# Mutating a minibinder against an archaeal HEPN domain-containing protein

The surface this binder covers is a helical patch where methionine, phenylalanine and proline side chains lie beside asparagines, aspartates and a lysine. It belongs to the target, a HEPN domain-containing protein from Archaea. The binder is a helical minibinder of 68 residues.

Target sequence, possibly one domain of the protein: MNNFDTSKGAVERAFRWYQGATRAYEDERWDDVIYSLQMSVEQALKAILILFGIEYPKKHDISTIYVDLKQKQIPEWFKEEIDNQVDMLKDLIKLRGKASYGYVDGLKKDDFKDEASNFKDPVKDVIEDCNKLVIEFSKKQIQKNDDNDSNK

Starting binder sequence: PKYTKKEIFKTQLLLSRFERQIEAAIAKANGEADEEVEEELADGNLSLDELRVKYAETSALLREMLAQ

The predicted pose of the binder on its target:
């Protein structure tokens, strides 16, 4: 399986996490929304690392590796979003920890309602931006293959 | 409205970033720096005092945005 196919699969996984977040949101399970949103962003950013063949540690916070994408040949419209994507990932990782284990400190699901509402649309935007970039590089790969075939 | 939801959200992210950088700068000043602290400060050229000013300015802006 090549990097492109694996990256597409990772974006599809990110959208499935987002679908889970939407279901939790409808059920007013705000802590579960945070959990699913964090996993969604993490998977979307990993898809971009996979797209460029960049190895990353098997952990939630891949932000140190991800910021190095600024040095790659990436369209400016995507490059402009990298700092916000990293900040979002770091914030969601912290919130996910609280959402999953905050009961030891007396936190309840309703304590996460505002954050679930605040992050829902921005996370969707990140996944869509990552998907758009994967599609853009798909077109470049198809063009490359057609050019090689036409040399016959 | 005077401020969009997107602008408010980006300001919240920025406030969180400065908070992390302040915590990292304090840890470094106390001789408690580790790899995570150094990574948080890697791109920064702001002193702790400058970071505190940025945090205060960002916090004030966020309060104005949320009060609209």
């Amino acid at each position: 399986m090549n990097n492109f196919d694996t990256s597409k699969g990772a974006v599809e996984r990110a959208f499935r996490w987002y679908q889970g977040a939407t279901r939790a949101y409808e059920d007013e399970r705000w802590d579960d929304v945070i959990y699913s949103l964090q996993m969604s962003v993490e998977q979307a950013l990993k898809a971009i690392l996979i797209l460029f063949g960049i190895e990353y540690p098997k952990k939630h916070d891949i932000s140190t590796i991800y910021v190095d994408l600024k040095q790659k040949q990436i369209p400016e419209w995507f490059k402009e979003e990298i700092d916000n994507q990293v900040d979002m990932l770091k914030d969601l990782i912290k919130l996910r920890g609280k959402a999953s284990y905050g009961y030891v400190d007396g936190l309840k699901k309703d304590d996460f309602k505002d954050e679930a509402s605040n992050f829902k649309d921005p996370v969707k935007d990140v996944i869509e931006d990552c998907n758009k970039l994967v599609i853009e590089f798909s077109k470049k790969q198809i063009q490359k293959n057609d050019d090689n075939d036409s040399n016959k | 409205p005077k401020y969009t939801k997107k602008e408010i959200f980006k300001t919240q992210l920025l406030l969180s970033r400065f908070e992390r950088q302040i915590e990292a700068a304090i840890a470094k000043a106390n001789g408690e720096a580790d790899e995570e602290v150094e990574e948080e400060l890697a791109d920064g050229n702001l002193s702790l005092d400058e970071l505190r000013v940025k945090y205060a300015e960002t916090s004030a802006l966020l309060r104005e945005m949320l009060a609209q």

All structures and changes in binding here are predictions, not measurements. Each mutant is made from the parent sequence, meaning the best design so far, and replaces it only if predicted to bind better.

## R20->Y

Problem: Does R20->Y push the binder's affinity up or down?

Solution: Far down, by prediction. In the parent sequence, R20 on helix 1 forms salt bridges with target D87 and D91 and lies against target K90, despite their like charges. The mutant cannot be placed reliably on the target, plausibly because neutral tyrosine cannot replace those bridges.

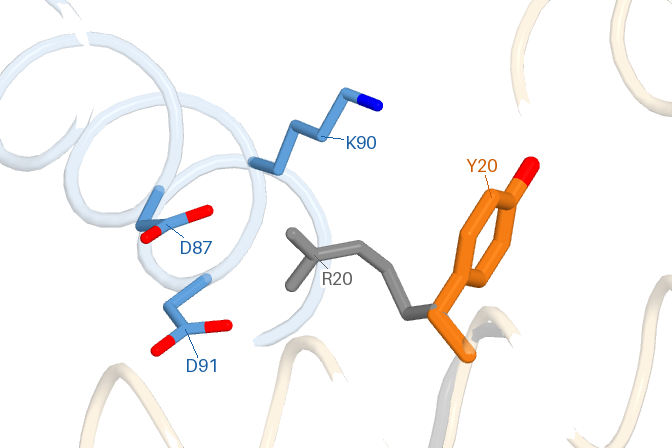
R20->Y laid onto the parent's pose near target D87, K90 and D91, with the old side chain gray, the new one orange and target residues blue. These views use one predicted model apiece and draw its polar contacts as dashes; a bond that most other predictions lack is treated as absent in the text.

## F9->Y

Problem: Is the F9->Y mutant expected to keep, gain or lose binding?

Solution: It is expected to lose binding. Binder F9, on helix 1, nestles against target M88, N118, F119 and P122, whereas tyrosine keeps only P122. The added hydroxyl may be hard to accommodate in this largely nonpolar site.

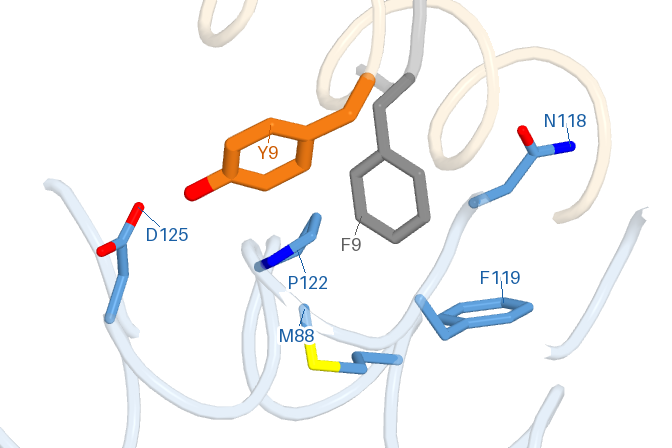
F9->Y with target M88, N118, F119, P122 and D125.

## R17->E

Problem: Will the target be bound less tightly after R17->E?

Solution: Yes, much less tightly, as modelled. Binder R17, on helix 1, rests on target D87 and forms a salt bridge with it. With glutamate, no dependable complex emerges, probably because an attraction becomes a repulsion between acids.

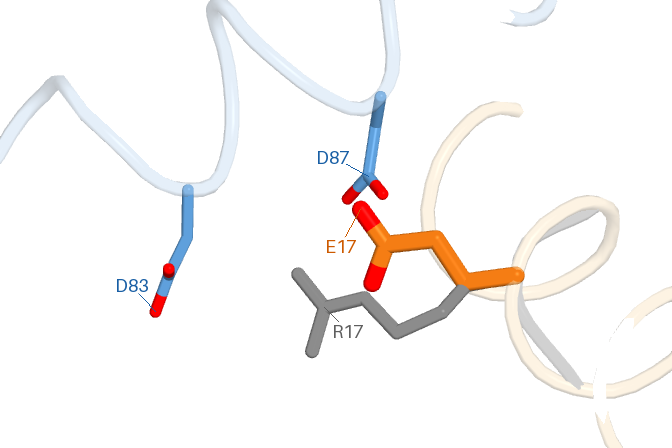
R17->E laid onto the parent's pose, with target D83 and D87.

## R17->Y

Problem: Which way does R17->Y move affinity?

Solution: Sharply down, in the prediction. Tyrosine offers bulk but no positive charge for target D87, and the binder's placement becomes uncertain. This suggests that simply avoiding a negative charge here is not enough.

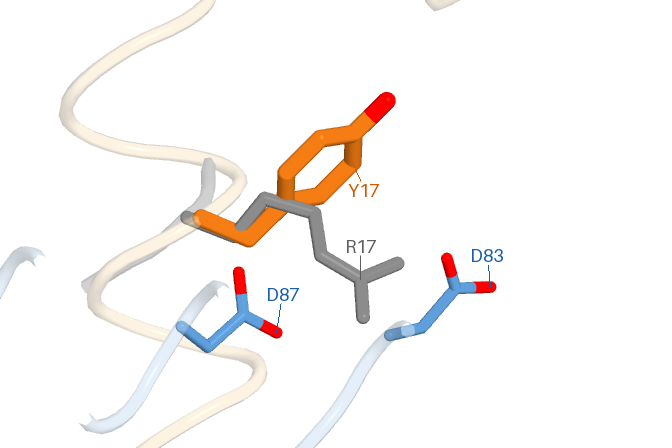
R17->Y overlaid on the parent's pose beside target D83 and D87.

## L13->Y

Problem: Should the L13->Y mutant keep, gain or lose binding?

Solution: A large loss is predicted. Binder L13, on helix 1, sits against target N84, D87 and M88. The mutant has no convincing bound arrangement, perhaps because the aromatic ring is too large for the space leucine fills.

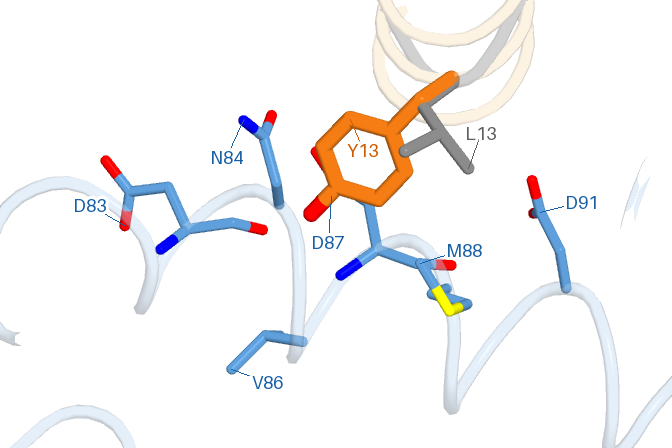
L13->Y laid onto the parent's pose, with target N84, D87, M88 and their neighbours.

## S16->I

Problem: Does the binder hold the target less tightly after S16->I?

Solution: Yes, far less tightly, by computation. Binder S16, on helix 1, hydrogen-bonds to target D91, while the mutant cannot be positioned with confidence. Isoleucine lacks the hydroxyl and may also crowd the carboxylate with a nonpolar branch.

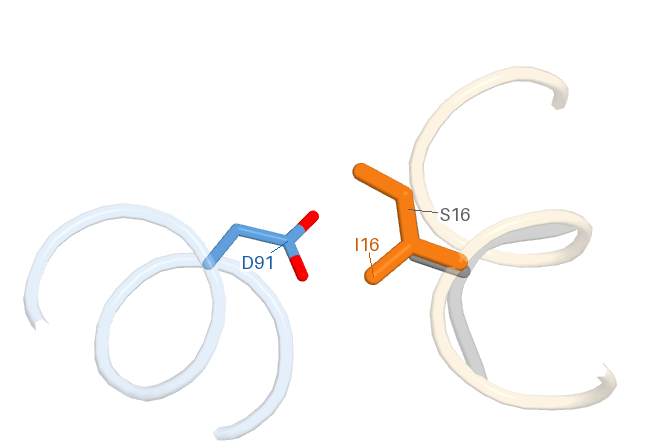
S16->I overlaid on the parent's pose beside target D91.

## L13->I

Problem: Does L13->I send affinity up or down?

Solution: Neither direction, the prediction suggests. Isoleucine keeps leucine's contacts with target D87 and M88 and trades N84 for F119. A nonpolar side chain of the same size seems to serve about equally well, and the parent sequence retains leucine.

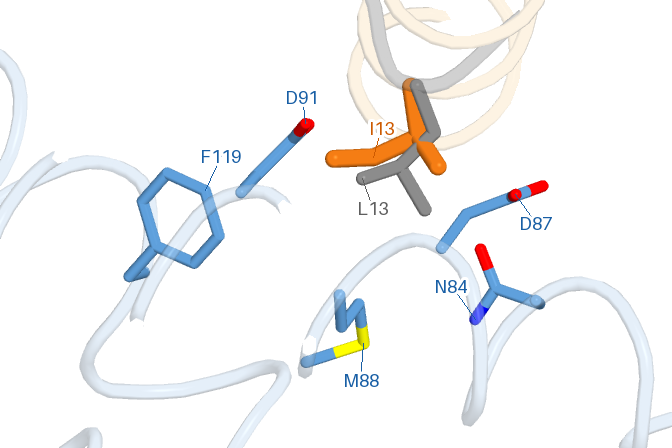
L13->I with target N84, D87, M88, D91 and F119.

## R20->N

Problem: Is binding likely to be kept, gained or lost with R20->N?

Solution: It is predicted to fall steeply. Asparagine is short and neutral, unable to form arginine's salt bridges to target D87 and D91, and no trustworthy complex results. Together with the tyrosine mutant, this points to a need for charge and reach.

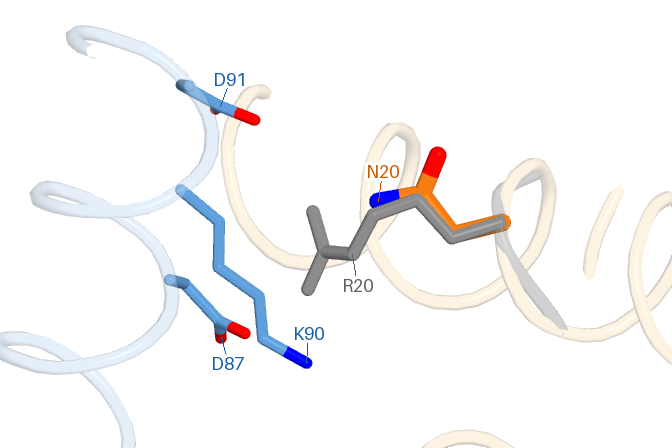
R20->N laid onto the parent's pose, with target D87, K90 and D91.

## F9->V

Problem: Will the target be held less tightly after F9->V?

Solution: Yes, predicted binding is much weaker, and where the binder sits is unclear. Valine is probably too small to span target M88, N118, F119 and P122. Since tyrosine also falls short, the site appears to prefer a large, wholly nonpolar side chain.

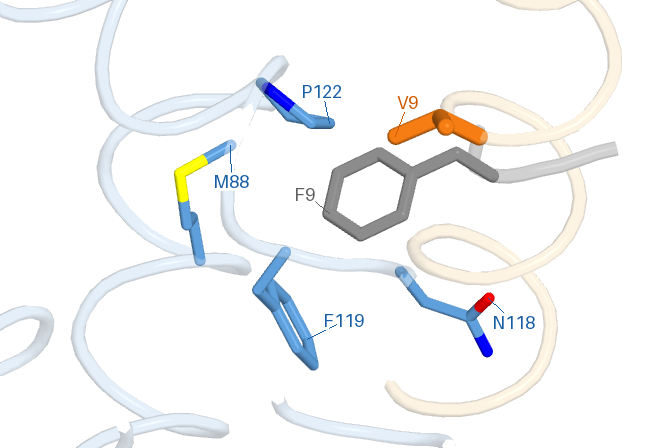
F9->V with target M88, N118, F119 and P122.

## K10->R

Problem: Does K10->R push affinity up or down?

Solution: Up, by prediction. Binder K10, on helix 1, touches target N84. Arginine preserves that contact and adds a salt bridge to target E81. The charge is unchanged, so the gain probably comes from arginine's longer reach and broader charged group. R10 enters the parent sequence.

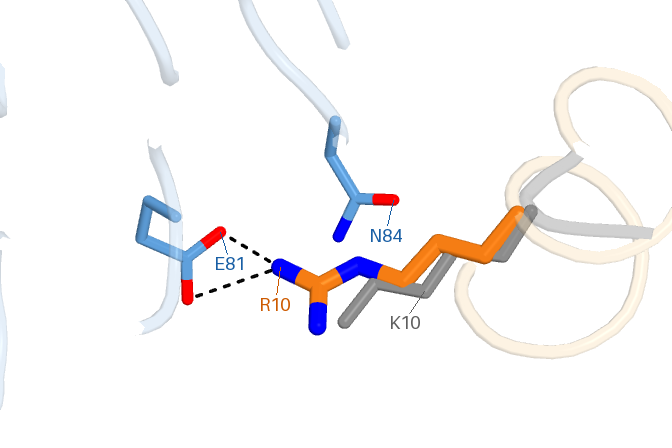
K10->R with target E81 and N84.

## L13->V

Problem: Is the L13->V mutant expected to keep, gain or lose binding?

Solution: A loss is expected. Valine still meets target D87 but gives up leucine's contacts with N84 and M88. Isoleucine, also branched near the backbone, is tolerated, so valine's shortness is the likelier cause.

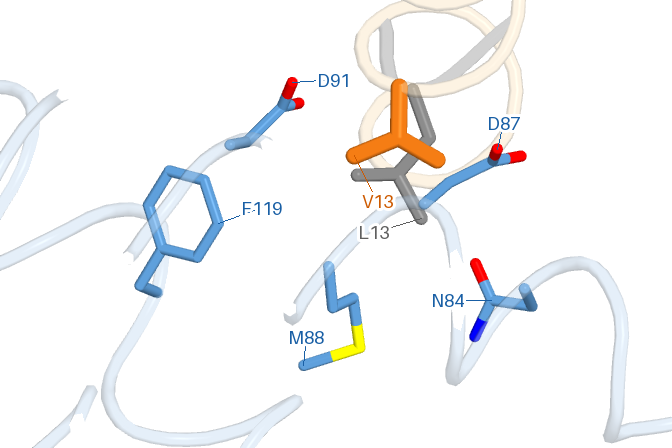
L13->V with target N84, D87, M88, D91 and F119.

## L14->K

Problem: Will the target be bound less tightly after L14->K?

Solution: No, about equally tightly, as modelled. Although this position lies on the binder's helix 1, neither leucine nor lysine makes lasting contact with the target, which may be why the added charge matters little. The mutation is not kept.

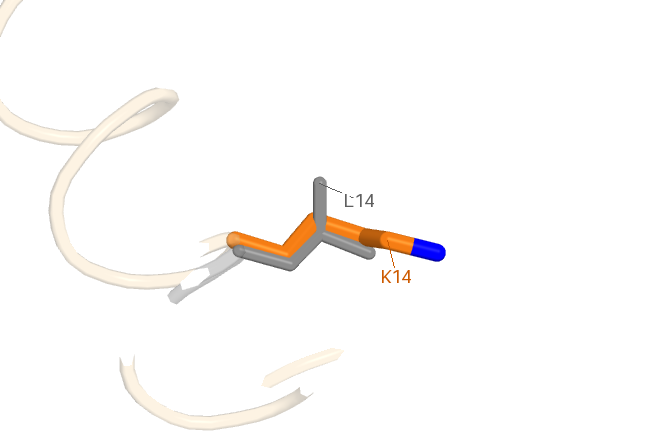
L14->K, with no target residue close enough to draw.

## R63->A

Problem: Does R63->A raise or lower affinity?

Solution: Neither, as predicted affinity stays about level. Binder R63, on helix 3, has no stable contact with the target, and neither does alanine, so there seems to be little to lose. The parent sequence is unchanged.

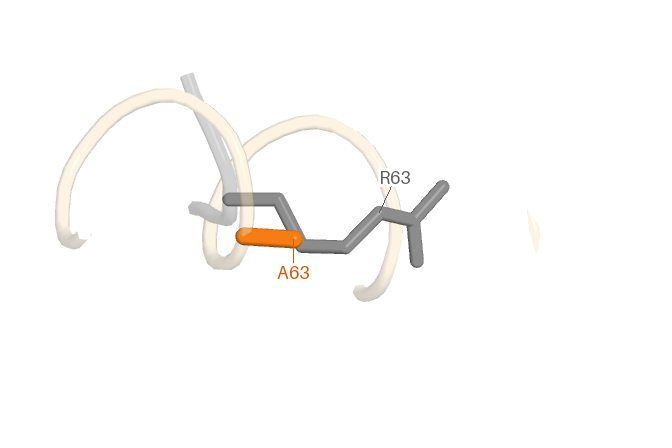
Binder R63->A, with no target residue near enough to show.

## D43->L

Problem: Should the D43->L mutant keep, gain or lose binding?

Solution: A large gain is predicted. Binder D43, on helix 2, makes no persistent target contact, but leucine settles against target S63, T64, V67 and K90. Nearby, binder E39 gains a salt bridge to target K59 and a contact with T64. Leucine plausibly covers nonpolar surface that suits aspartate poorly, helping to anchor helix 2. L43 joins R10 in the parent sequence.

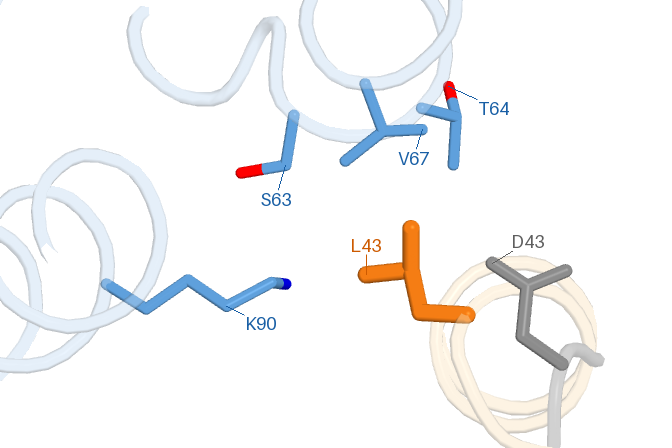
D43->L with target S63, T64, V67 and K90.

## E40->A

Problem: Is the target bound less tightly after E40->A?

Solution: Yes, less tightly, by computation. Binder E40, on helix 2, forms a salt bridge with target K90, while alanine finds no regular partner. Binder R20 also ceases to sit close to the like charge of that lysine, but any relief apparently fails to offset the lost bridge.

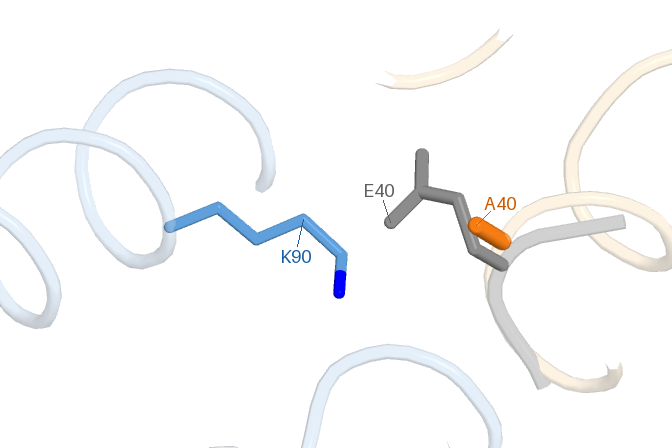
E40->A with target K90.

## R17->N

Problem: Which way does R17->N push affinity?

Solution: Far down, in the prediction. Asparagine still touches target D87 but loses the salt bridge, and binder L13 loses contact with target N84. Every replacement tried here removes the positive charge, which suggests that contact alone cannot do arginine's job.

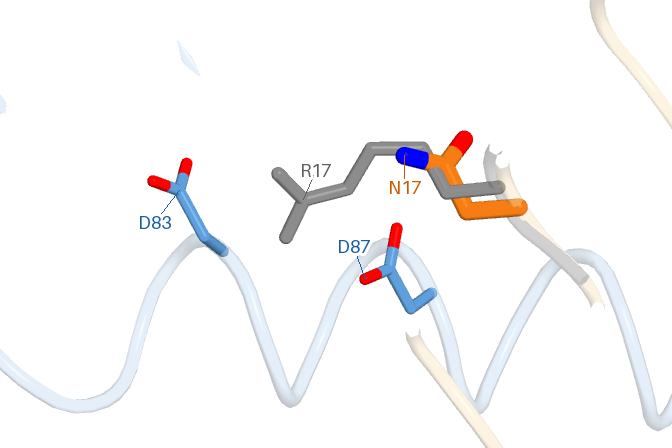
R17->N with target D83 and D87.

## L13->M

Problem: Is the L13->M mutant likely to keep, gain or lose binding?

Solution: It is predicted to keep it. Methionine retains target D87 and M88, leaves N84 and reaches D91 and F119, while binder Q12 gains a hydrogen bond to target N118. The contacts do not explain why no improvement follows. Leucine stays in the parent sequence.

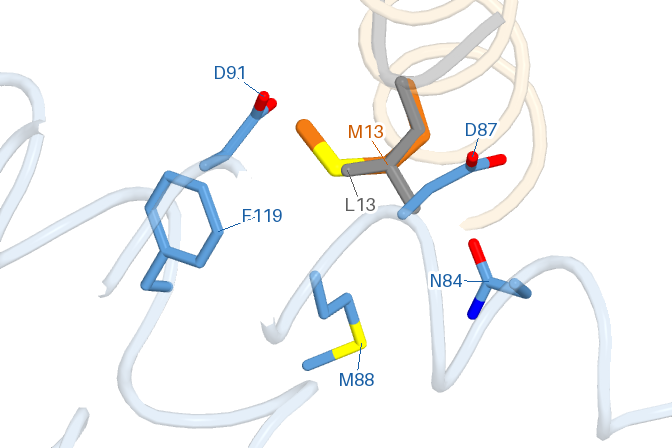
L13->M with target N84, D87, M88, D91 and F119.

## L43->Y

Problem: Will the target be held less tightly after L43->Y?

Solution: Yes, modelled binding is weaker. Tyrosine keeps target V67 and reaches V86 but loses S63, T64 and K90, and binder E39 no longer rests on target T64. The long, flat ring seems to fit this patch less snugly than leucine.

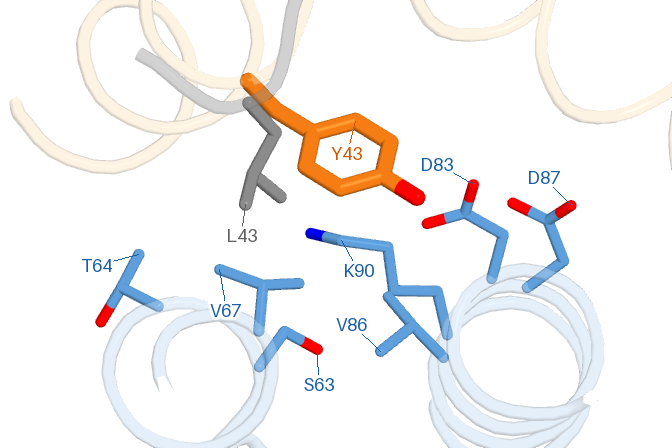
L43->Y with target S63, T64, V67, V86, K90 and their neighbours.

## The resulting design and what this target favors

The best design carries K10->R + D43->L. It is predicted to bind far better than the starting binder, with a confidently modelled interface.

Final binder sequence: PKYTKKEIFRTQLLLSRFERQIEAAIAKANGEADEEVEEELALGNLSLDELRVKYAETSALLREMLAQ

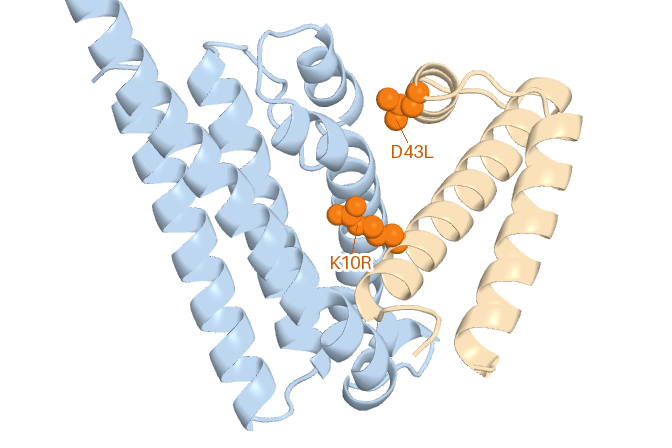
The whole final complex, with the target pale blue, the binder pale orange and side chains that differ from the start as orange spheres.

On the binder's helix 1, the predictions favor arginines facing the target's acids: R10 for target E81, R17 for D87, and R20 for D87 and D91. Binder S16 supplies a small hydrogen-bonding side chain for target D91. Around target M88, they favor phenylalanine at binder position 9 and a medium-sized nonpolar residue at 13, where leucine, isoleucine and methionine fare about equally.

On helix 2, they favor leucine at 43 against target S63, T64, V67 and K90, and glutamate at 40 to pair with that lysine. Binder E39 pairs with target K59, though its contribution is not tested separately. Binder positions 14 and 63 appear indifferent to the mutations tried.

The predictions argue against removing the charge at binder positions 17, 20 or 40, placing isoleucine at 16, shrinking 9 or 13 to valine, or putting tyrosine into the packing positions 9, 13 and 43.